User: The target is a non-specific serine/threonine protein kinase from Verrucomicrobiae, possibly just one domain of it: MLHIVTPLIVSKESKSRSTVLWKDPHSPSWVADVFRLWKETARPYPTSDYTVFKNGSRSIVARWKSSDGPFIIKHYKTPGLRRRVRFAFSKSRCMQNWHMSELCHSLGLAVPKFIFVAEERWVGLPGRSLSIMEYIKGIPLHLWATSESRTATEIREVAVKLAKEIDRLSTAMITHGDCKASNIIVTGDHQPYFVDLDGAIQHRSRSAFRKAYFKDARRFRANWLQDDTGELFSNVFSDHPLHS

The starting binder is a nanobody: EVQLLESGGGLVQAGDSLRLSCAASGRTDDLFIMGWFRQAPGKEREFVAAIILLGGSTYYADSVKGRFTISRDNAKNTVYLQMNSLKPEDTAIYYCAARDDIANSNPRTPENYYYWGQGTQVTVSS

Structure prediction before any mutation:
């Protein structure tokens, strides 16, 4: 059972339209302004403090430079009709990502904390959605590890922390699903953070988990094919992920 | 709202040393990467060196490793490029560049830099 600590708020807009939302009780006051703009304009940030990192067919990912520092804002576009009907029986992509992130955080993983989630609904079917989460200030793992100033001792320190985080995921039969080095951000205190949990899955069978786990391991190793530093990360993934 | 001012360029002999400076002014509190690029006549702009201000991680082009050193003075938001054992092929306009975020943070790619200086000429005669 996925454990969700904070209940959702439902805001009725009309007979057929509502917004389901959650806000961190300690969130900054500007979150309300971003939410209002999102409701009014379909695009929440017509300012110079907004930098788009990714503009895909399903979502836009941007950095917002707020008065309290930078945040990541992810705007999920309205799904196609088939997906909208499917999401009537399961969580939408935005809600699934939020719940997965909360689960990973509760397991002690270093993941970005969410401060706000909102989803429009039309006659119960999900429409567009929005999430706001902390911006992890750090360096993508491959770039960090291949710096000329990087020592083997520093790399081993981070590799040990990554191995512990992968082990925590394994005890809950969770795989990241896209475990490339650019999805791992190393902070100034040498803490690796997993970002982009869009592909993360909690498996119900050991066989499905093992298959996905070794796929992640191969993906992670592929980042180092042109680089000897990969040997220092060789123990991040175990040969025996379910023997504990 | 960041302005970059290069200095220290000039004419030198092969084998000589030269130090370039890049002073950043304006809203510099959030700067994340500063780097150097160069462009010789008839050639594409190429990466020389970069430093990530958080933690001081450095990156160099293969053609300058062991000869050039990038460093910083955090108190003044100034980055230096110490160029030793200069060769005629190091002749170029040297541009300072900076950015204030981490997304697409490959320091070797000039399209990832938001702020650019005017450039300073370095000429190495044989």
């Amino acid at each position: 059972m996925l454990h969700i600590v904070t209940p959702l708020i439902v805001s009725k807009e009309s007979k057929s339209r509502s917004t389901v939302l959650w806000k961190d009780p300690h969130s900054p006051s500007w979150v309300a302004d971003v939410f209002r703009l999102w409701k009014e304009t379909a695009r929440p940030y017509p300012t110079s403090d907004y930098t788009v990192f990714k503009n895909g067919s399903r979502s836009i990912v941007a950095r917002w430079k707020s008065s309290d520092g930078p945040f990541i804002i992810k705007h999920y576009k309205t799904p196609g009709l088939r997906r909208r009907v499917r999401f009537a029986f399961s969580k939408s992509r935005c809600m699934q990502n939020w719940h997965m992130s909360e689960l990973c955080h509760s397991l002690g993983l270093a993941v970005p904390k969410f401060i706000f989630v909102a989803e429009e609904r039309w006659v119960g079917l999900p429409g567009r959605s929005l999430s706001i989460m902390e911006y992890i200030k750090g360096i993508p793992l491959h770039l960090w590890a291949t710096s000329e100033s990087r020592t083997a001792t520093e790399i081993r320190e981070v590799a040990v922390k990554l191995a512990k985080e992968i082990d925590r995921l394994s005890t809950a039969m969770i795989t990241h699903g896209d475990c490339k080095a650019s999805n791992i951000i190393v902070t100034g205190d040498h803490q690796p953070y997993f970002v982009d949990l869009d592909g993360a899955i909690q498996h119900r069978s050991r066989s499905a988990f093992r298959k996905a786990y070794f796929k992640d391991a191969r993906r992670f190793r592929a980042n180092w094919l042109q680089d000897d530093t990969g040997e220092l990360f060789s123990n991040v993934f175990s040969d025996h992920p379910l023997h504990s | 709202e960041v302005q970059l001012l290069e200095s220290g360029g000039g004419l030198v002999q092969a084998g000589d040393s030269l130090r370039l400076s890049c002073a950043a002014s304006g809203r510099t509190d959030d700067l994340f990467i500063m780097g150097w690029f160069r462009q010789a006549p008839g050639k594409e702009r190429e990466f020389v060196a970069a430093i990530i201000l958080l933690g001081g991680s450095t990156y160099y082009a293969d053609s300058v490793k062991g000869r050039f050193t990038i460093s910083r003075d955090n108190a003044k938001n100034t980055v230096y490029l110490q160029m030793n054992s200069l060769k005629p092929e190091d002749t170029a306009i040297y541009y300072c560049a900076a950015r204030d975020d981490i997304a697409n943070s490959n320091p070797r790619t000039p399209e990832n830099y938001y702020y650019w200086g005017q450039g300073t000429q370095v000429t190495v005669s044989s």

Where do they meet?

Expert: All structures and outcomes here are computed predictions, with nothing measured experimentally. Numbering is sequential along each chain, not by an antibody scheme.

The nanobody's CDR2 lies along a stretch of target loop and helix from Lys137 to Arg150. Binder Ile52 rests against target Ile139 and Leu143, while binder Ser57, Thr58 and Tyr59 supply hydrogen bonds. CDR3 reaches target Pro140 and strands bearing Phe53, Arg63 and Lys65. The starting design is our first incumbent, the one to beat.

User: What happens with glutamate in place of Asp30, in CDR1?

Expert: The change is predicted to be neutral. Aspartate only grazes target Lys65, whereas the longer glutamate lies against it and forms a salt bridge. That extra contact brings no evident gain, so the incumbent stays.

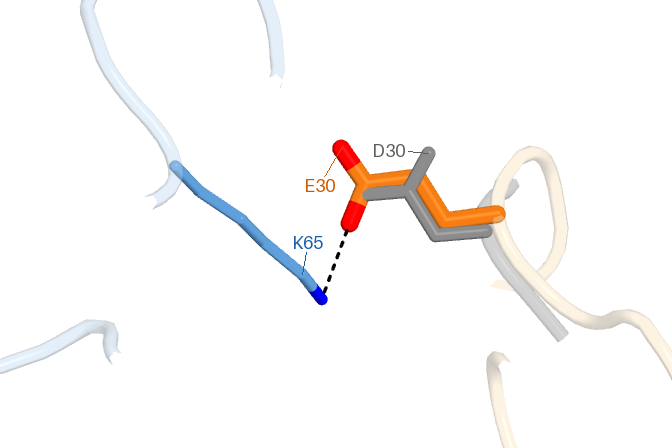
Glutamate in place of Asp30 near target Lys65, with the old side chain gray, the new one orange and target residues blue. Throughout, dashed lines are the polar contacts of just the one model drawn; the description keeps to bonds found in a majority of the models.

User: And threonine in place of Phe32, also in CDR1?

Expert: Predicted affinity falls sharply, and the mutant cannot be placed reliably on the target. Phenylalanine only brushes target Gly138 and Ile139, too little to explain the loss. Its ring may help hold the binder's loops in shape, so it is retained.

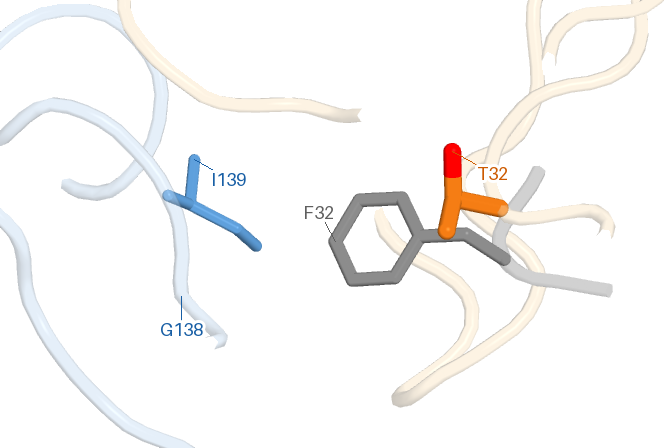
Threonine in place of Phe32, with target Gly138 and Ile139.

User: What about threonine in place of Ile102, in CDR3?

Expert: That is expected to hurt. Isoleucine sits against target Pro140, while threonine merely skims Tyr135, Gly138 and Pro140. A smaller, more polar side chain probably covers this surface less well. Isoleucine stays.

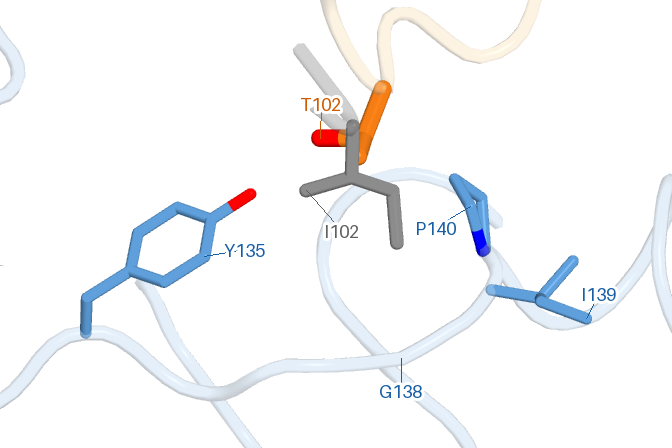
Threonine in place of Ile102, with target Tyr135, Gly138, Ile139 and Pro140.

User: Suppose a mutant combines methionine in place of Ile52, valine in place of Ile102 and threonine in place of Asn104.

Expert: The predicted effect is strongly negative, with no dependable binding pose. In the incumbent, Ile52 contacts target Ile139 and Leu143, Ile102 contacts Pro140, and Asn104 in CDR3 has no consistent partner. Disturbed nonpolar packing is plausible, but no single change can be blamed, and none is kept.

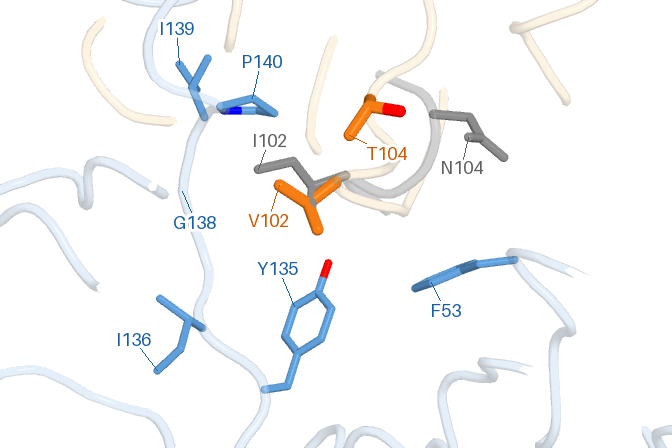
Valine in place of Ile102 and threonine in place of Asn104, with target residues including Phe53, Tyr135 and Pro140.

User: How does glutamate in place of Asp101, in CDR3, fare?

Expert: Predicted affinity is essentially unchanged. Both side chains lie against target Phe53, and glutamate also reaches Thr51. Neither makes a salt bridge, and the added reach does not displace the incumbent.

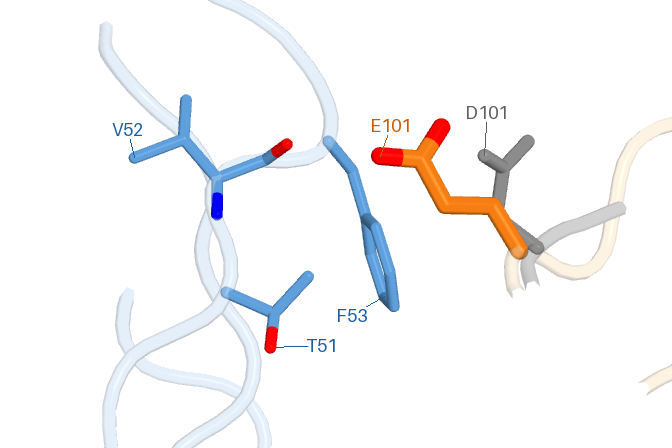
Glutamate in place of Asp101 near target Thr51 and Phe53, with the old binder laid onto the new pose.

User: What does aspartate in place of Gly55, in CDR2, do?

Expert: It is expected to help greatly. Glycine has no consistent target contact, but aspartate nestles against Ile139 and forms a salt bridge with Arg150. Pairing with that positive charge likely anchors CDR2. Binder Asp29 also gains a salt bridge with target Lys65. This mutant becomes the incumbent.

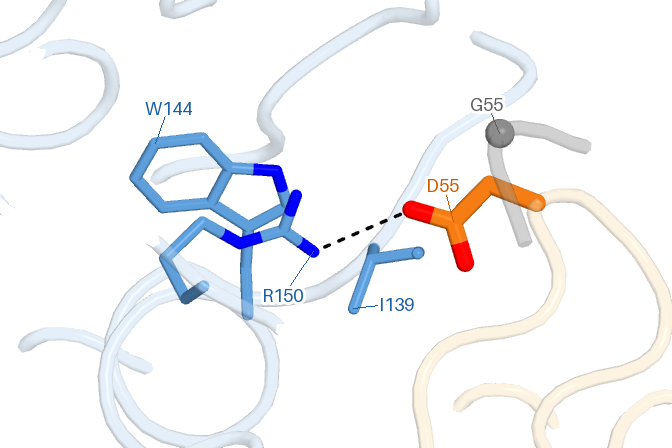
Aspartate in place of Gly55, with target Ile139, Trp144 and Arg150.

User: Next door, what about threonine in place of Gly56?

Expert: The change is predicted to be deleterious. Either residue only grazes target Ser149, and binder Asp100 even gains a backbone hydrogen bond with target Arg63, so the contacts leave the loss unexplained. Perhaps the loop needs a backbone shape that glycine adopts more easily. Glycine stays.

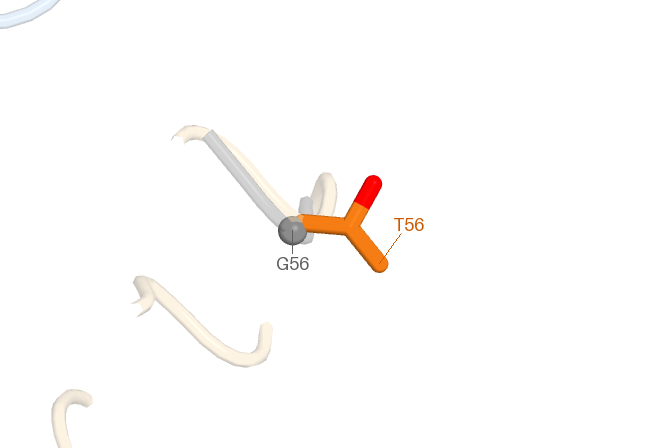
Threonine in place of Gly56, with no target residue close enough to be drawn.

User: Consider asparagine in place of Phe32, arginine in place of Tyr59 and phenylalanine in place of Ile102.

Expert: Predicted affinity falls steeply, and no trustworthy pose emerges. In the incumbent, Phe32 rests on target Ile139 and Leu143. Tyr59 lies against Leu143 and Ser147 and hydrogen-bonds to the Leu143 backbone, while Ile102 skims Tyr135 and Pro140. Losing the aromatic rings at 32 and 59 could be responsible, though the changes cannot be separated. All are dropped.

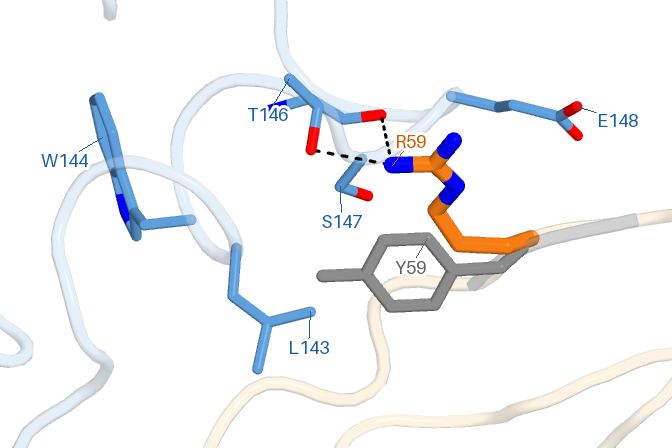
Arginine in place of Tyr59, with target Leu143, Thr146, Ser147 and Glu148.

User: And methionine in place of Ile102, by itself?

Expert: This one is predicted to be neutral. Methionine settles against target Tyr135 and Ile185, where isoleucine lightly touches Tyr135 and Pro140. Given the threonine result, the position seems to accept a different side chain if it is sizeable and nonpolar. The incumbent stands.

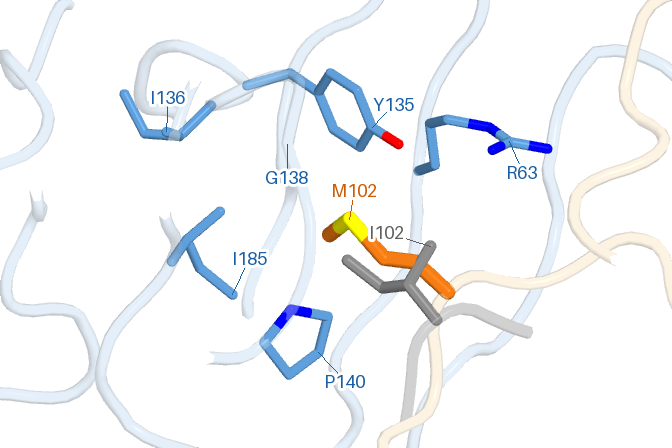
Methionine in place of Ile102, with target residues including Tyr135, Pro140 and Ile185.

User: What of histidine in place of Arg27, glutamate in place of Asp55 and valine in place of Ile102?

Expert: Together they are expected to hurt badly, leaving the binding pose uncertain. Arg27 in CDR1 only brushes target Ser48, Tyr50 and Thr51, and Ile102 is also lightly engaged, but Asp55 contacts Ile139 and pairs with Arg150. Glutamate might be too long for that spot, although valine at 102 also appears in an earlier steep loss. The cause is unresolved, and nothing carries forward.

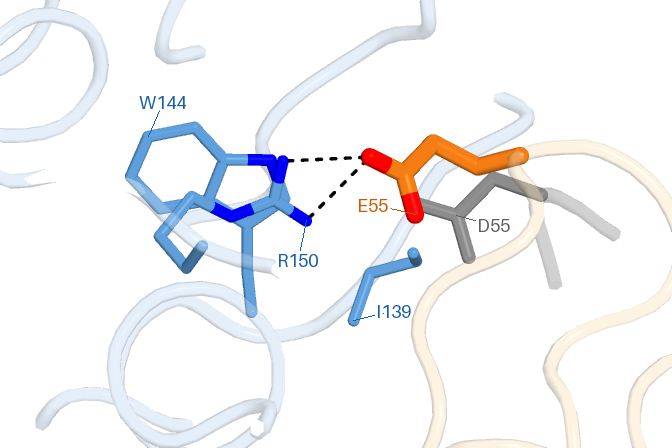
Glutamate in place of Asp55, with target Ile139, Trp144 and Arg150.

User: Back in CDR1, how about aspartate in place of Leu31?

Expert: Predicted affinity rises. Leucine has no regular partner, whereas aspartate forms a salt bridge with target Arg63 and lies against Tyr135, hydrogen-bonding to it. A carboxylate appears to suit this basic, polar patch.

The neighbors adjust: binder Asp30 loses its bridge to Arg63, and Phe32 comes off target Ile139 and Leu143. Binder Ile102 now meets Ile139, and the Asp100 backbone bonds to Arg63. This is the new incumbent, carrying Asp31 and Asp55.

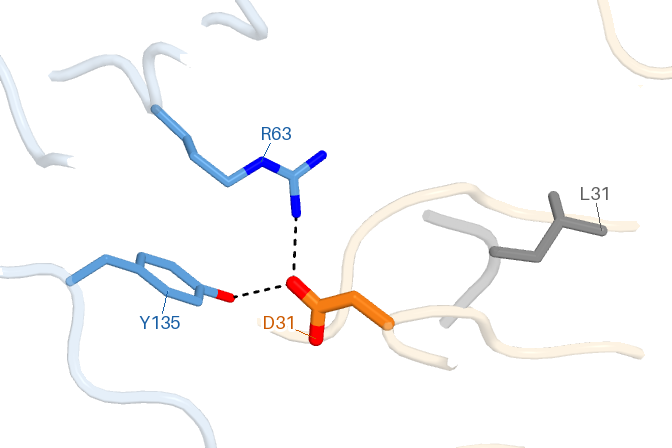
Aspartate in place of Leu31 near target Arg63 and Tyr135, with the old binder laid onto the new pose.

User: What follows from arginine in place of Asp29?

Expert: The predicted effect is negative. Aspartate's salt bridge with target Lys65 disappears, and arginine finds no lasting partner, probably because this patch is already positive. Binder Asp31 also loses its hydrogen bond to target Tyr135. A new bond from the binder's Thr58 backbone to target Ser149 does not compensate, so Asp29 remains.

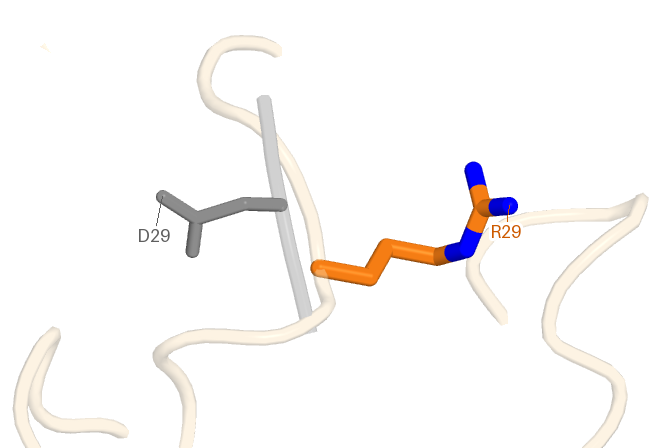
Arginine in place of Asp29, with the old binder laid onto the new pose and no target residue close enough to be drawn.

User: And arginine in place of Asn104?

Expert: It is expected to hurt. Asparagine grazes target Pro140 and Ser182, and arginine makes similarly faint contact with Pro140, Ile185 and Val195. A bulky charged group may be unwelcome beside these nonpolar residues without an acidic partner. The incumbent is unchanged.

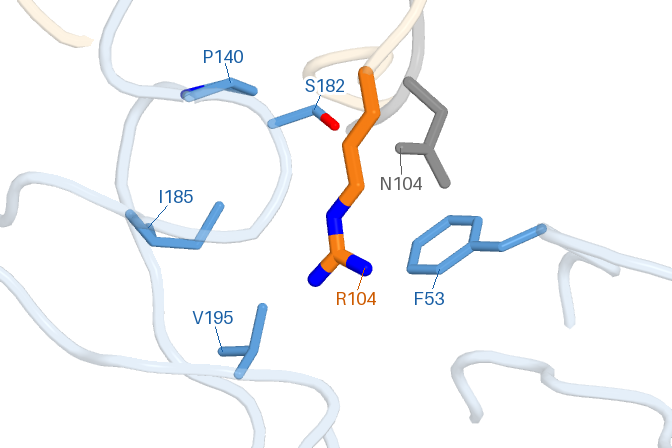
Arginine in place of Asn104, with target residues including Pro140, Ser182, Ile185 and Val195.

User: Take methionine in place of Asp101, glycine in place of Ala103 and aspartate in place of Asn104.

Expert: The combination is predicted to be beneficial. Position 101 moves from target Phe53 to Ile139, Pro140 and Leu143, a nonpolar surface that should suit methionine. Position 103 stays lightly engaged, shifting from Pro140 to His142 and Ser182. Asp104 turns asparagine's faint contacts into a salt bridge with target Lys180 and a hydrogen bond with Ser182.

Elsewhere, binder Asp29 gains a bridge to target Arg63, Ile33 meets Leu143, and the Thr58 backbone bonds to Ser149. Binder Asp31 and Asp100 lose their hydrogen bonds to Tyr135 and Arg63, respectively, and Ile102 leaves Ile139. Credit belongs to the set as a whole, which enters the incumbent.

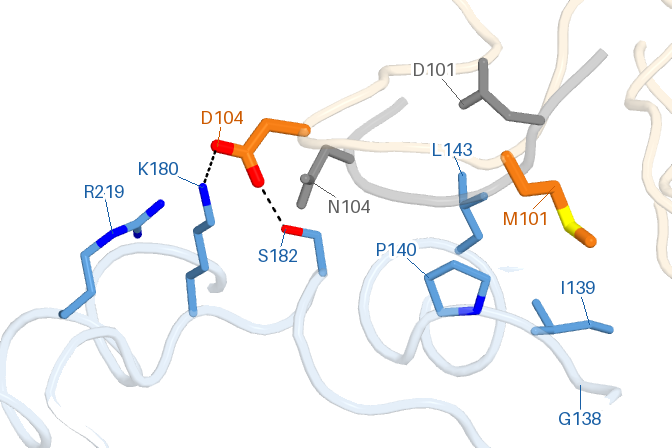
Methionine in place of Asp101 and aspartate in place of Asn104 near target Ile139, Pro140, Leu143, Lys180 and Ser182, with the old binder laid onto the new pose.

User: What about glutamate in place of Arg27, phenylalanine in place of Ile102 and glutamate in place of Asp104?

Expert: Predicted affinity holds about level. Arg27's positive charge no longer sits near target Arg63, but its replacement finds no partner. Phenylalanine keeps isoleucine's contact with target Phe53 and adds Lys54 and Val61. Glu104 trades Lys180 and Ser182 for a salt bridge with Arg219, and binder Leu54 gains contact with target Ile139. Gains and losses may cancel, and the incumbent stays.

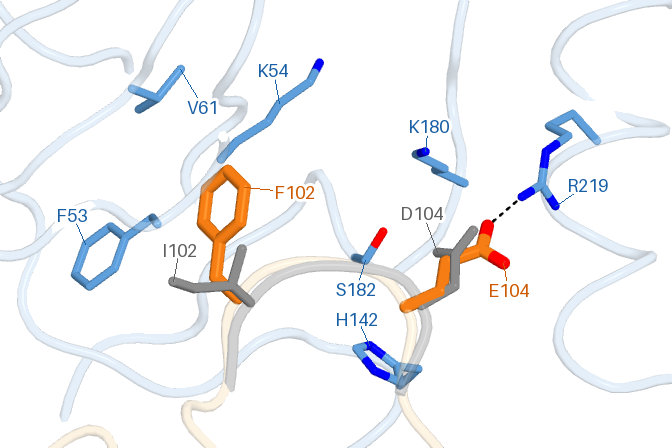
Glutamate in place of Asp104 and phenylalanine in place of Ile102, with target residues including Phe53, Val61, Lys180 and Arg219.

User: Which design comes out best overall?

Expert: The one carrying Asp31, Asp55, Met101, Gly103 and Asp104. Its predicted affinity is far above the start's, and its interface is modelled with confidence. Its sequence is: EVQLLESGGGLVQAGDSLRLSCAASGRTDDDFIMGWFRQAPGKEREFVAAIILLDGSTYYADSVKGRFTISRDNAKNTVYLQMNSLKPEDTAIYYCAARDMIGDSNPRTPENYYYWGQGTQVTVSS

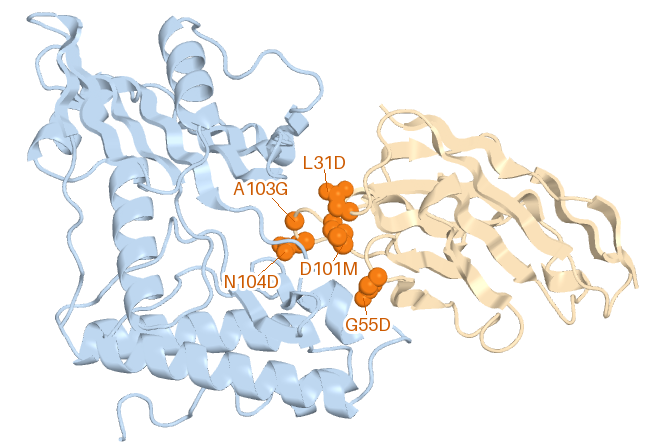
The final complex, with the target pale blue, the binder pale orange and side chains that differ from the start as orange spheres.

User: So what does this target want from a binder?

Expert: The predictions favor a nonpolar center surrounded by acidic side chains. Target Ile139, Pro140 and Leu143 form that center, covered by binder Ile33, Ile52, Met101 and Pro107. Around it, binder Asp55 pairs with target Arg150, Asp29 with Arg63 and Lys65, Asp31 with Arg63, Asp30 with Lys137, and Asp104 with Lys180. The support is clearest for aspartate at 55, 31 and 29, each examined alone.

Binder Ser57, Thr58 and Tyr59 provide hydrogen bonds along the target stretch from Leu143 to Arg150. Target Glu148 is the acidic exception, met by the binder's Lys65 and Arg108.

The predictions also favor keeping Phe32, Gly56 and a sizeable nonpolar residue at 102. They argue against arginine at 29 or 104 and threonine at 32, 56 or 102. Simply lengthening an acid at 30 or 101 adds contact without a predicted gain.